# Designing a nanobody against an NTF2 family protein

The target is a nuclear transport factor 2 (NTF2) family protein from an unclassified Paraflavitalea, and the sequence may cover only one domain.

Target: MDNRKIITEFLDAFDKNDLEGILSHIAEDASWDILNDQKIVGKEALRKFFYDNQNMKVVSATREHFIVDGDRASVGGEAICKNMDSGDEYDMYYCDVYGLKNGKINNMVTYTINKKK

The binder is a nanobody of 113 residues.

Starting binder: QVQLQESGGGLVQPGGSLRLSCAASGTSYRISNMGWYRQAPGKERELVASIFLSLLTNYAESVEGRFTISRDNVKNTLYLQMNSLKPEDTAMYYCRDENTKSWGQGTQVTVSS

The predicted pose of the binder on its target:
Amino acid sequence: MDNRKIITEFLDAFDKNDLEGILSHIAEDASWDILNDQKIVGKEALRKFFYDNQNMKVVSATREHFIVDGDRASVGGEAICKNMDSGDEYDMYYCDVYGLKNGKINNMVTYTINKKK
Amino acid sequence: QVQLQESGGGLVQPGGSLRLSCAASGTSYRISNMGWYRQAPGKERELVASIFLSLLTNYAESVEGRFTISRDNVKNTLYLQMNSLKPEDTAMYYCRDENTKSWGQGTQVTVSS
């Protein structure tokens, strides 16, 4: 099982705004800790989060730092997220830290820094 | 159904400050995607500032450096700190939940000498 490939496919689903593709890589009991915002626990809560925010799309992302060590991984870079209804954009640095189990993402911690305009 | 109520508007001198609040209620989910808009007489409603996931912010060029959007996740309250106010900032200010497209009723800001 190639954890780099799993994370690559997961991130590619964000680039395509493929919400069910994103969810297909997530374990049923997974958690996502968006630091200073919220922690979301369970795949059904994550599904609701993604669909509630489906007007928000990742329109640009880099993967400048992509490290995999067994069942742990980290991806960092820059991203732009856009409100597709208003056209408003959010420009950021990001770092996601992953844990994987049985070929699924079991947990993720996201660090985000707002870029100045 | 989300209900939004703005407060904190008023009359202020040029160069002054105001802090607007928008209390959100009527949802069990924390609202992730919010904005402040304004409408001056005879003009279209325009985005002033927006916030996503409590940390990601964006501002209109005309207010950048003077206005700060923030939120208190415990109170589910959105804020707009307005500093160095100018007569052209005079408008009715509205908060909006960008996901449900719900609007508040607005609060008036008037900047005049």
């Amino acid at each position: 099982m190639d954890n780099r490939k799993i994370i690559t496919e997961f991130l590619d689903a964000f680039d395509k705004n493929d919400l069910e593709g994103i969810l297909s890589h997530i374990a049923e009991d997974a958690s996502w800790d968006i630091l200073n915002d919220q922690k979301i626990v369970g795949k059904e809560a994550l599904r609701k989060f993604f669909y509630d925010n489906q007007n928000m799309k990742v329109v640009s992302a880099t993967r400048e730092h992509f490290i995999v060590d067994g069942d742990r991984a980290s991806v960092g870079g820059e991203a732009i997220c856009k409100n597709m209804d208003s056209g408003d954009e959010y420009d950021m640095y990001y770092c996601d830290v992953y844990g994987l189990k049985n070929g699924k993402i079991n947990n993720m911690v996201t660090y985000t820094i707002n870029k100045k305009k | 159904q989300v209900q939004l109520q703005e407060s904190g508007g008023g009359l202020v001198q040029p160069g002054g400050s105001l802090r607007l609040s928008c209390a959100a209620s009527g949802t069990s989910y924390r609202i992730s995607n919010m904005g402040w808009y304004r409408q001056a007489p005879g003009k279209e409603r325009e985005l002033v500032a927006s916030i996503f996931l409590s940390l990601l912010t964006n501002y209109a060029e005309s207010v950048e450096g003077r206005f700060t959007i923030s939120r208190d996740n415990v109170k589910n309250t959105l804020y707009l700190q307005m500093n160095s106010l100018k007569p052209e900032d005079t408008a009715m200010y509205y908060c909006r939940d960008e996901n449900t497209k719900s609007w508040g009723q607005g609060t008036q800001v008037t900047v005049s000498s």

The target's site spans helix residues around F49 and D52, strand residues including D37, M56, D88, Y90, M92, T112 and N114, and neighboring loops. It mixes hydrophobic side chains with acids and amides. The binder meets it through its three CDR loops and a little framework. Numbering runs sequentially along each chain and follows no antibody scheme.

All structures and effects here come from computational prediction, with nothing measured. Each candidate is built on and compared with the incumbent, the best design so far.

## 1. N99S

In the N99S variant, the predicted bond with the target is weaker than in the incumbent. Binder N99, in CDR3, hydrogen-bonds to the target's N53 and the backbone of D52. The shorter serine does the same and also packs against D52, so the contacts do not explain the loss.

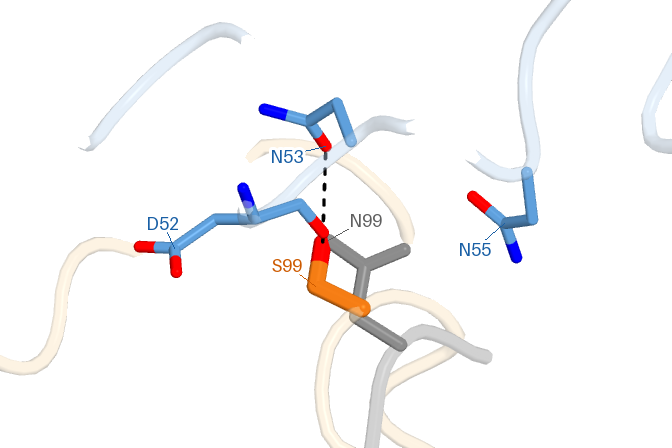
N99S near target D52, N53 and N55, with the old side chain gray, the new one orange and target residues blue. In every panel, a dashed line is a polar contact in that particular model; some don't hold up in repeat predictions, and the text doesn't count them.

## 2. Y29W and S54V

This variant is predicted to lose affinity. In CDR1, Y29 rests against target D52, whereas tryptophan finds no lasting contact. In CDR2, valine still reaches target D37 through packing and a backbone hydrogen bond, but lacks serine's hydroxyl, a natural partner for an acid. Binder L55 also leaves target N36. Either change could be responsible.

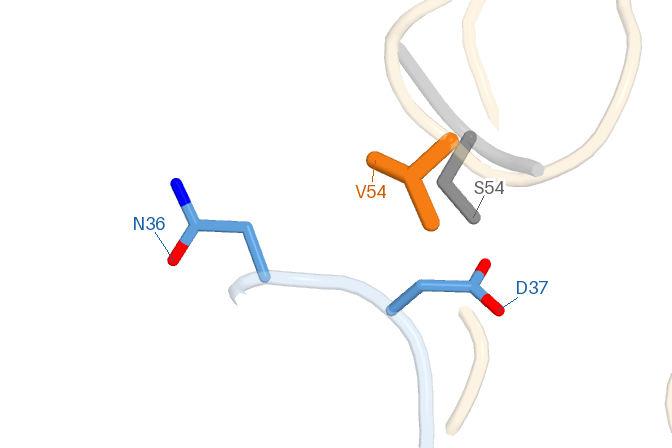
S54V near target N36 and D37.

## 3. S50A, T57D and E98L

Versus the incumbent, this candidate is expected to bind about equally well, and it is not adopted. In CDR2, A50 gives up serine's hydrogen bonds to target D88 and Y90, while D57 keeps a side-chain bond to target N114 but loses the backbone one. In CDR3, L98 preserves the backbone bond to target N55. Binder N33 gains hydrogen bonds to target N83 and Y90, so gains may be masking losses.

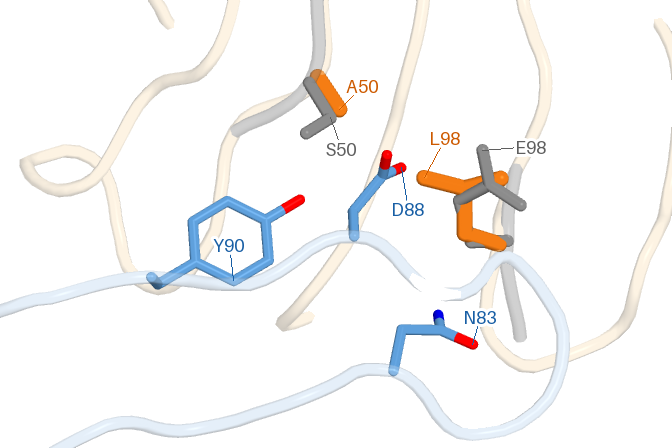
E98L and S50A with target N83, D88 and Y90.

## 4. Y29Q, S50D and F52I

After these changes, the modelled binder holds the target far more loosely than the incumbent does. No reliable pose emerges, so we can only reason from the old contacts. Aspartate replaces a serine bonded to target D88, potentially bringing negative charges together. Isoleucine removes a CDR2 ring that lies against target M56, C81 and Y90, and glutamine removes the ring on D52. The blame cannot be divided.

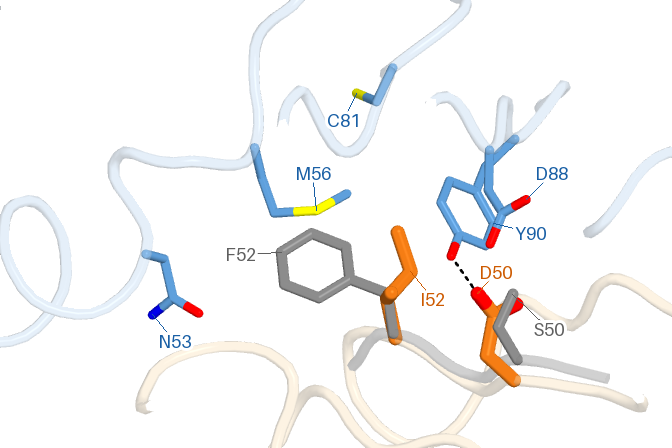
F52I and S50D with target N53, M56, C81, D88 and Y90.

## 5. N58Y and N99H

These changes are predicted to hurt binding. N58, in CDR2, hydrogen-bonds to target D88 and K117, as suits an amide that can both donate and accept. The bulkier tyrosine only grazes D88, E89 and Y90. H99 keeps the bond to target D52's backbone but loses the one to N53. Lost polar partners are a plausible cause, though neither change is isolated.

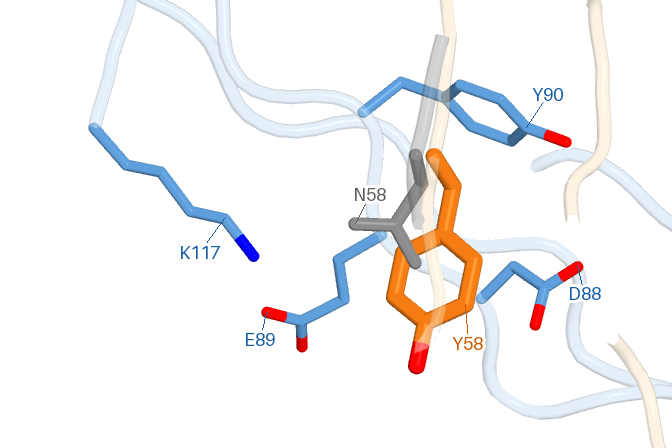
N58Y with target D88, E89, Y90 and K117.

## 6. F52V

In the F52V variant, the computed bond with the target is much weaker than in the incumbent. Valine still touches target M56 and Y90 but no longer reaches C81. This lone change suggests that being hydrophobic is not enough here: the patch seems to need the broad surface of a ring.

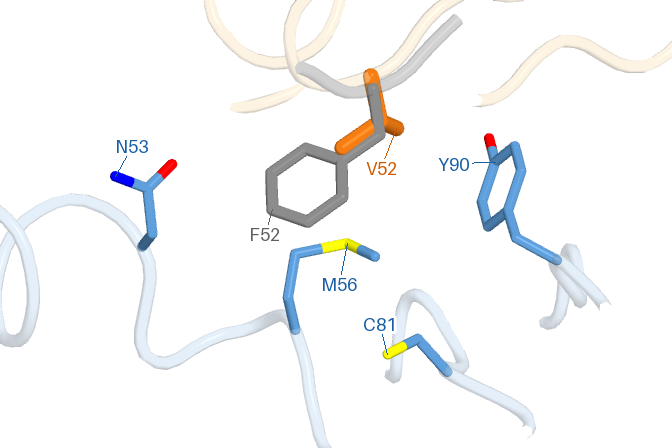
F52V with target N53, M56, C81 and Y90.

## 7. L55V

The L55V variant is expected to gain affinity and becomes the incumbent. In CDR2, leucine packs against target N36, and valine adds T112. Its neighbors gain too: binder L53 meets target I34, L56 meets N114, and N58 bonds to the backbone of E89. The compact side chain may seat the loop better. Those neighboring gains also appear with N99S, however, so they cannot be the whole explanation.

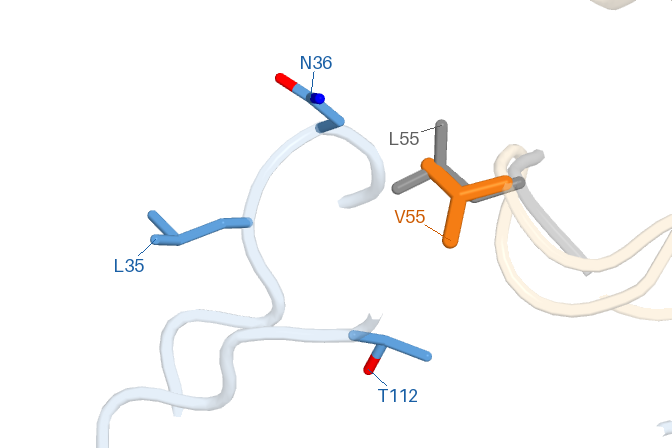
L55V near target L35, N36 and T112.

## 8. N99T

Versus the incumbent, N99T is predicted to bind about equally well, and it is not kept. Threonine packs against target D52 but loses asparagine's hydrogen bonds to N53 and the D52 backbone. Binder V55 and L56 also slip off target T112. The contacts do not show why this costs so little, but the bonds at position 99 appear dispensable.

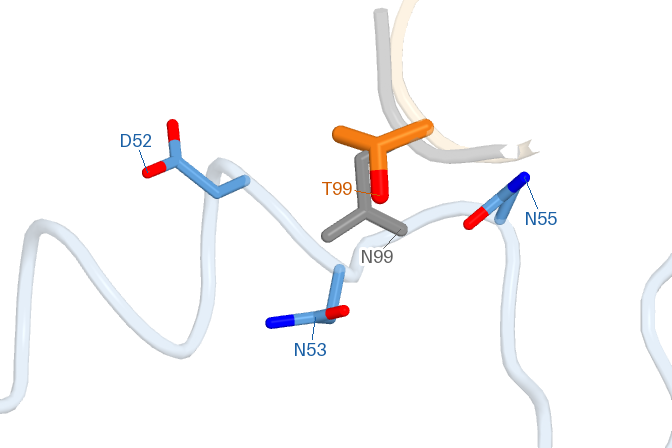
N99T near target D52, N53 and N55.

## 9. I51V, F52V and N99S

After these changes, the binder's predicted hold is looser than the incumbent's. I51, in CDR2, only brushes target Y90, and valine there has no stable contact. V52 again misses target C81, while S99 retains only the bond to N53. Both F52V and N99S are unfavorable alone in the starting design, so this result says little about I51V.

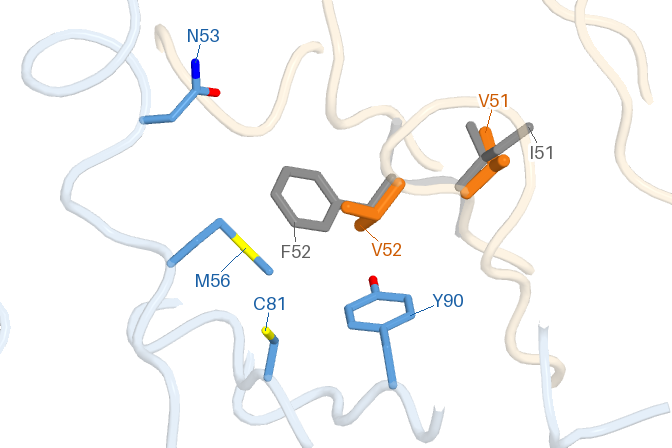
F52V and I51V with target N53, M56, C81 and Y90.

## 10. L53V, E98F and N99S

Together these changes are predicted to help binding, and all are carried into the new incumbent. V53, in CDR2, covers the same target residues as leucine: I34, D37 and F49. F98 trades a backbone bond to target N55 for packing against N83 and S86. It also removes a negative charge near the acidic D85 and D88, which may be favorable. S99 simply rests on target D52. Elsewhere, binder N33 bonds to target N55, while binder K101 loses its salt bridge to D85. This candidate alone cannot assign the credit.

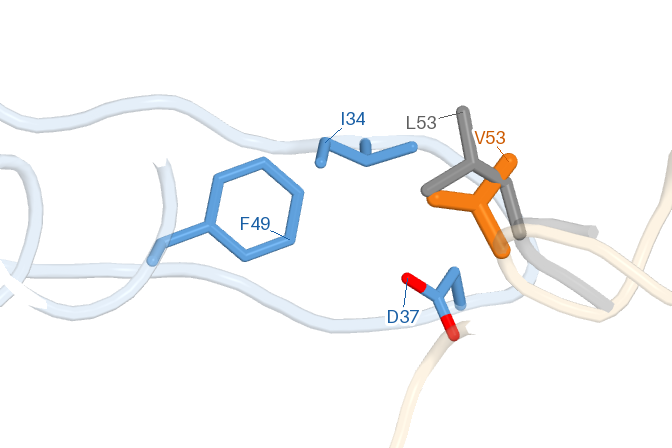
L53V with target I34, D37 and F49.

## 11. N33Y

In the N33Y variant, the modelled bond with the target is weaker than in the incumbent. N33, in CDR1, hydrogen-bonds to target N55 and packs against M56. Tyrosine drops N55 but reaches further, packing against M56, N83 and Y90 and bonding to S86 and D88. Meanwhile, binder S32 loses target Q38, and binder N58 loses its packing on D88 and its bond to E89's backbone. The ring may be winning its contacts at its neighbors' expense.

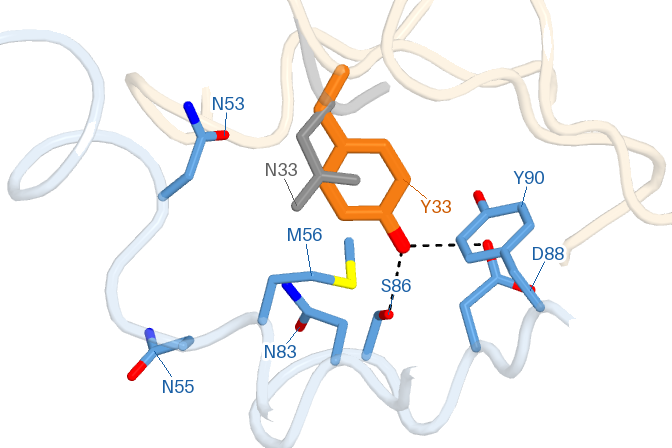
N33Y with target N53, N55, M56, N83, S86, D88 and Y90.

## 12. V53L

The V53L variant is expected to keep the incumbent's affinity, and valine stays. Both side chains pack against target I34, D37 and F49, so this patch seems to accept either size. The reversal also suggests that the gain in candidate 10 comes from CDR3. E98F is the likelier source, given how N99S fares alone, but it remains untested by itself.

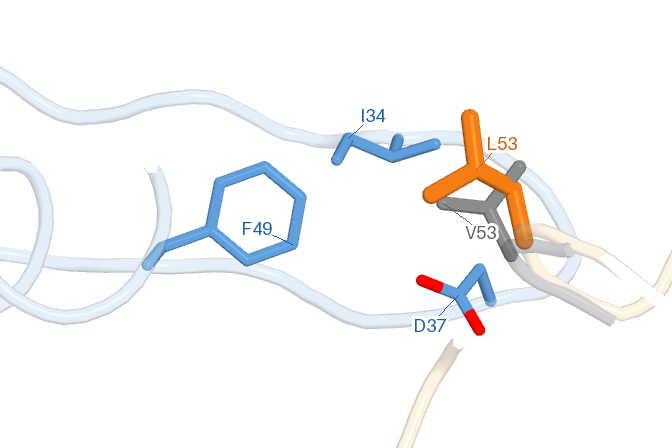
V53L with target I34, D37 and F49.

## 13. L56I

Versus the incumbent, L56I is predicted to bind worse. Leucine, in CDR2, lies against target Y90, M92, T112 and N114, and so does isoleucine. Elsewhere, binder N33 loses its bond to target N55 and binder S99 gains one to N53. The contacts offer no clear cause, though branching closer to the backbone may fit this surface less well.

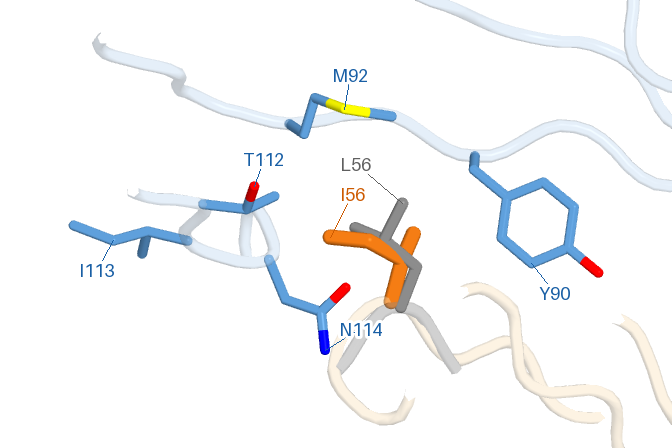
L56I with target Y90, M92, T112, I113 and N114.

## 14. L56F

After L56F, the computed hold on the target is far looser than the incumbent's. The ring touches the same residues as leucine, but binder T57 loses its hydrogen bonds to target N114, and N58 loses the backbone of E89. New bonds elsewhere do not make up for it. Extra bulk probably displaces this stretch of CDR2. Taken with L56I, this points to a site that is particular about shape.

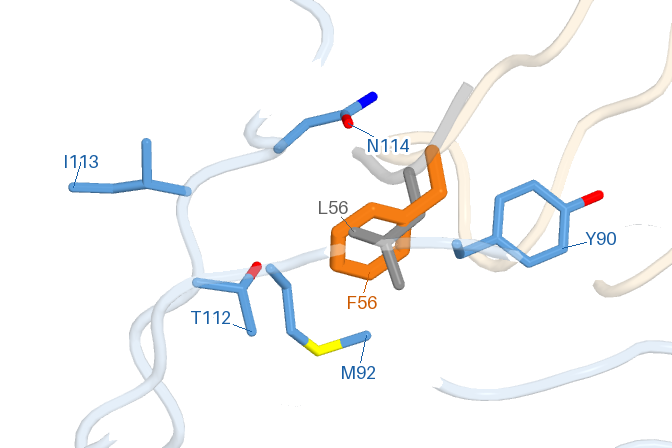
L56F with target Y90, M92, T112, I113 and N114.

## 15. Y29R and S50F

This pair is predicted to hurt binding severely. Y29 now rests against target K48, and arginine forms a salt bridge with D52 while approaching K48's like charge. F50 exchanges hydrogen bonds to target D88 and Y90 for packing against M56, N83 and Y90. Binder F52 and L56 both lose Y90, which suggests that the new ring crowds them out, although the changes are not separated here.

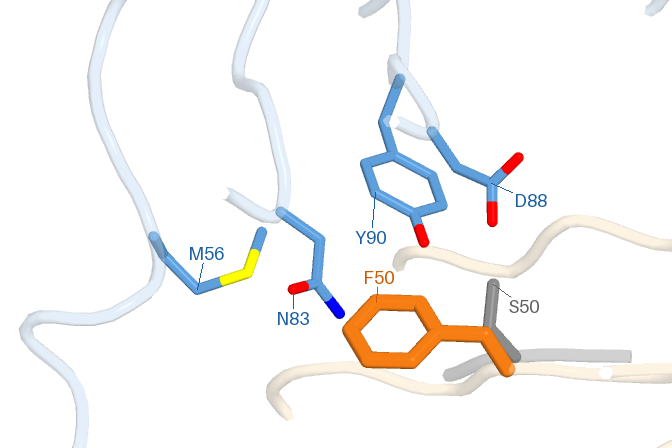
S50F with target M56, N83, D88 and Y90.

## 16. S50A

In the S50A variant, the predicted bond with the target is far weaker than in the incumbent, and no trustworthy pose is found. Alanine lacks the hydroxyl that bonds to target D88 and Y90, so that group appears to anchor this design. Candidate 3 tolerates the same change in a different sequence, perhaps because binder N33 takes over bonding to Y90 there.

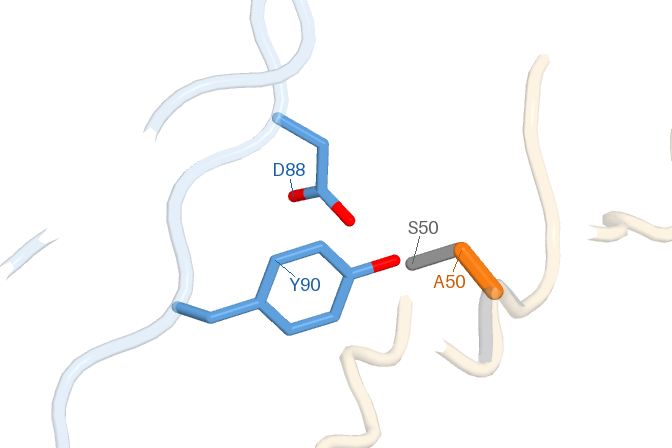
S50A, laid onto the earlier design's pose, with target D88 and Y90.

## 17. Y29R and R30P

This variant is expected to gain affinity and becomes the incumbent. R29 packs against target K48 as tyrosine does, despite their like charges. R30 lies against target Q38, which proline scarcely touches. The new contacts arise elsewhere: framework N73 bonds to target D37, V55 regains N36, and F98's backbone bonds to N55. Proline restricts the backbone and may settle CDR1 favorably, but neither change is tested alone. The result does make S50F the likelier culprit in candidate 15.

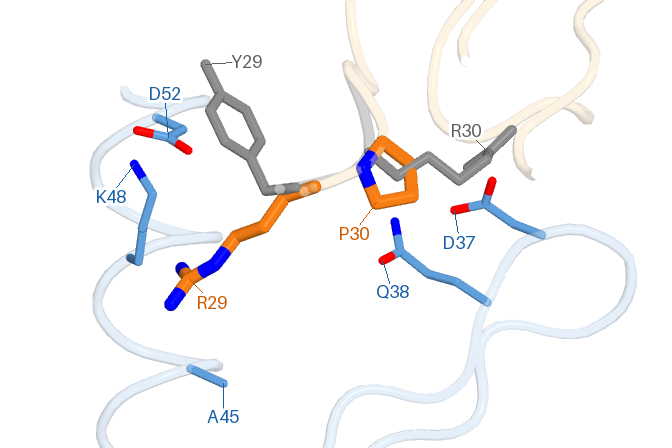
Y29R and R30P with target D37, Q38, A45, K48 and D52.

## What the target wants from a binder

Candidate 17 is the best design overall, carrying Y29R, R30P, L53V, L55V, E98F and N99S. Its modelled interface is confident, and it is predicted to bind far better than the starting design.

Final binder: QVQLQESGGGLVQPGGSLRLSCAASGTSRPISNMGWYRQAPGKERELVASIFVSVLTNYAESVEGRFTISRDNVKNTLYLQMNSLKPEDTAMYYCRDFSTKSWGQGTQVTVSS

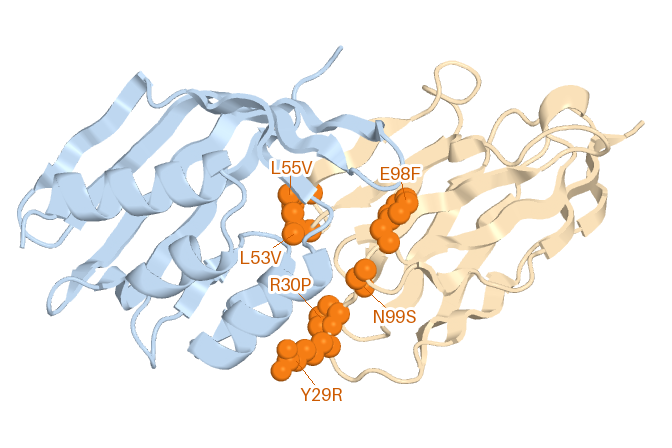
The final complex, with the target pale blue, the binder pale orange and side chains that differ from the start as orange spheres.

The predictions favor an interface carried by CDR2, built around target Y90. They favor a small hydroxyl at binder position 50 for D88 and Y90, phenylalanine at 52 against M56 and Y90, and leucine at 56 against Y90, M92, T112 and N114. Valine is preferred to leucine at 55, while either serves at 53. Polar S54, T57 and N58 supply hydrogen bonds to target D37, N114, D88 and K117, although their changes are only tested in combination.

Around this core, the predictions favor asparagine over tyrosine at 33 and, less certainly, phenylalanine at 98 and the R29 and P30 pair. Position 99 shows no consistent need for hydrogen bonds. They argue against shrinking F52, replacing L56 with isoleucine or phenylalanine, and removing the S50 hydroxyl without compensation. Where bulky replacements fare badly, they often disturb neighboring contacts, so judge each side chain by what the whole interface keeps.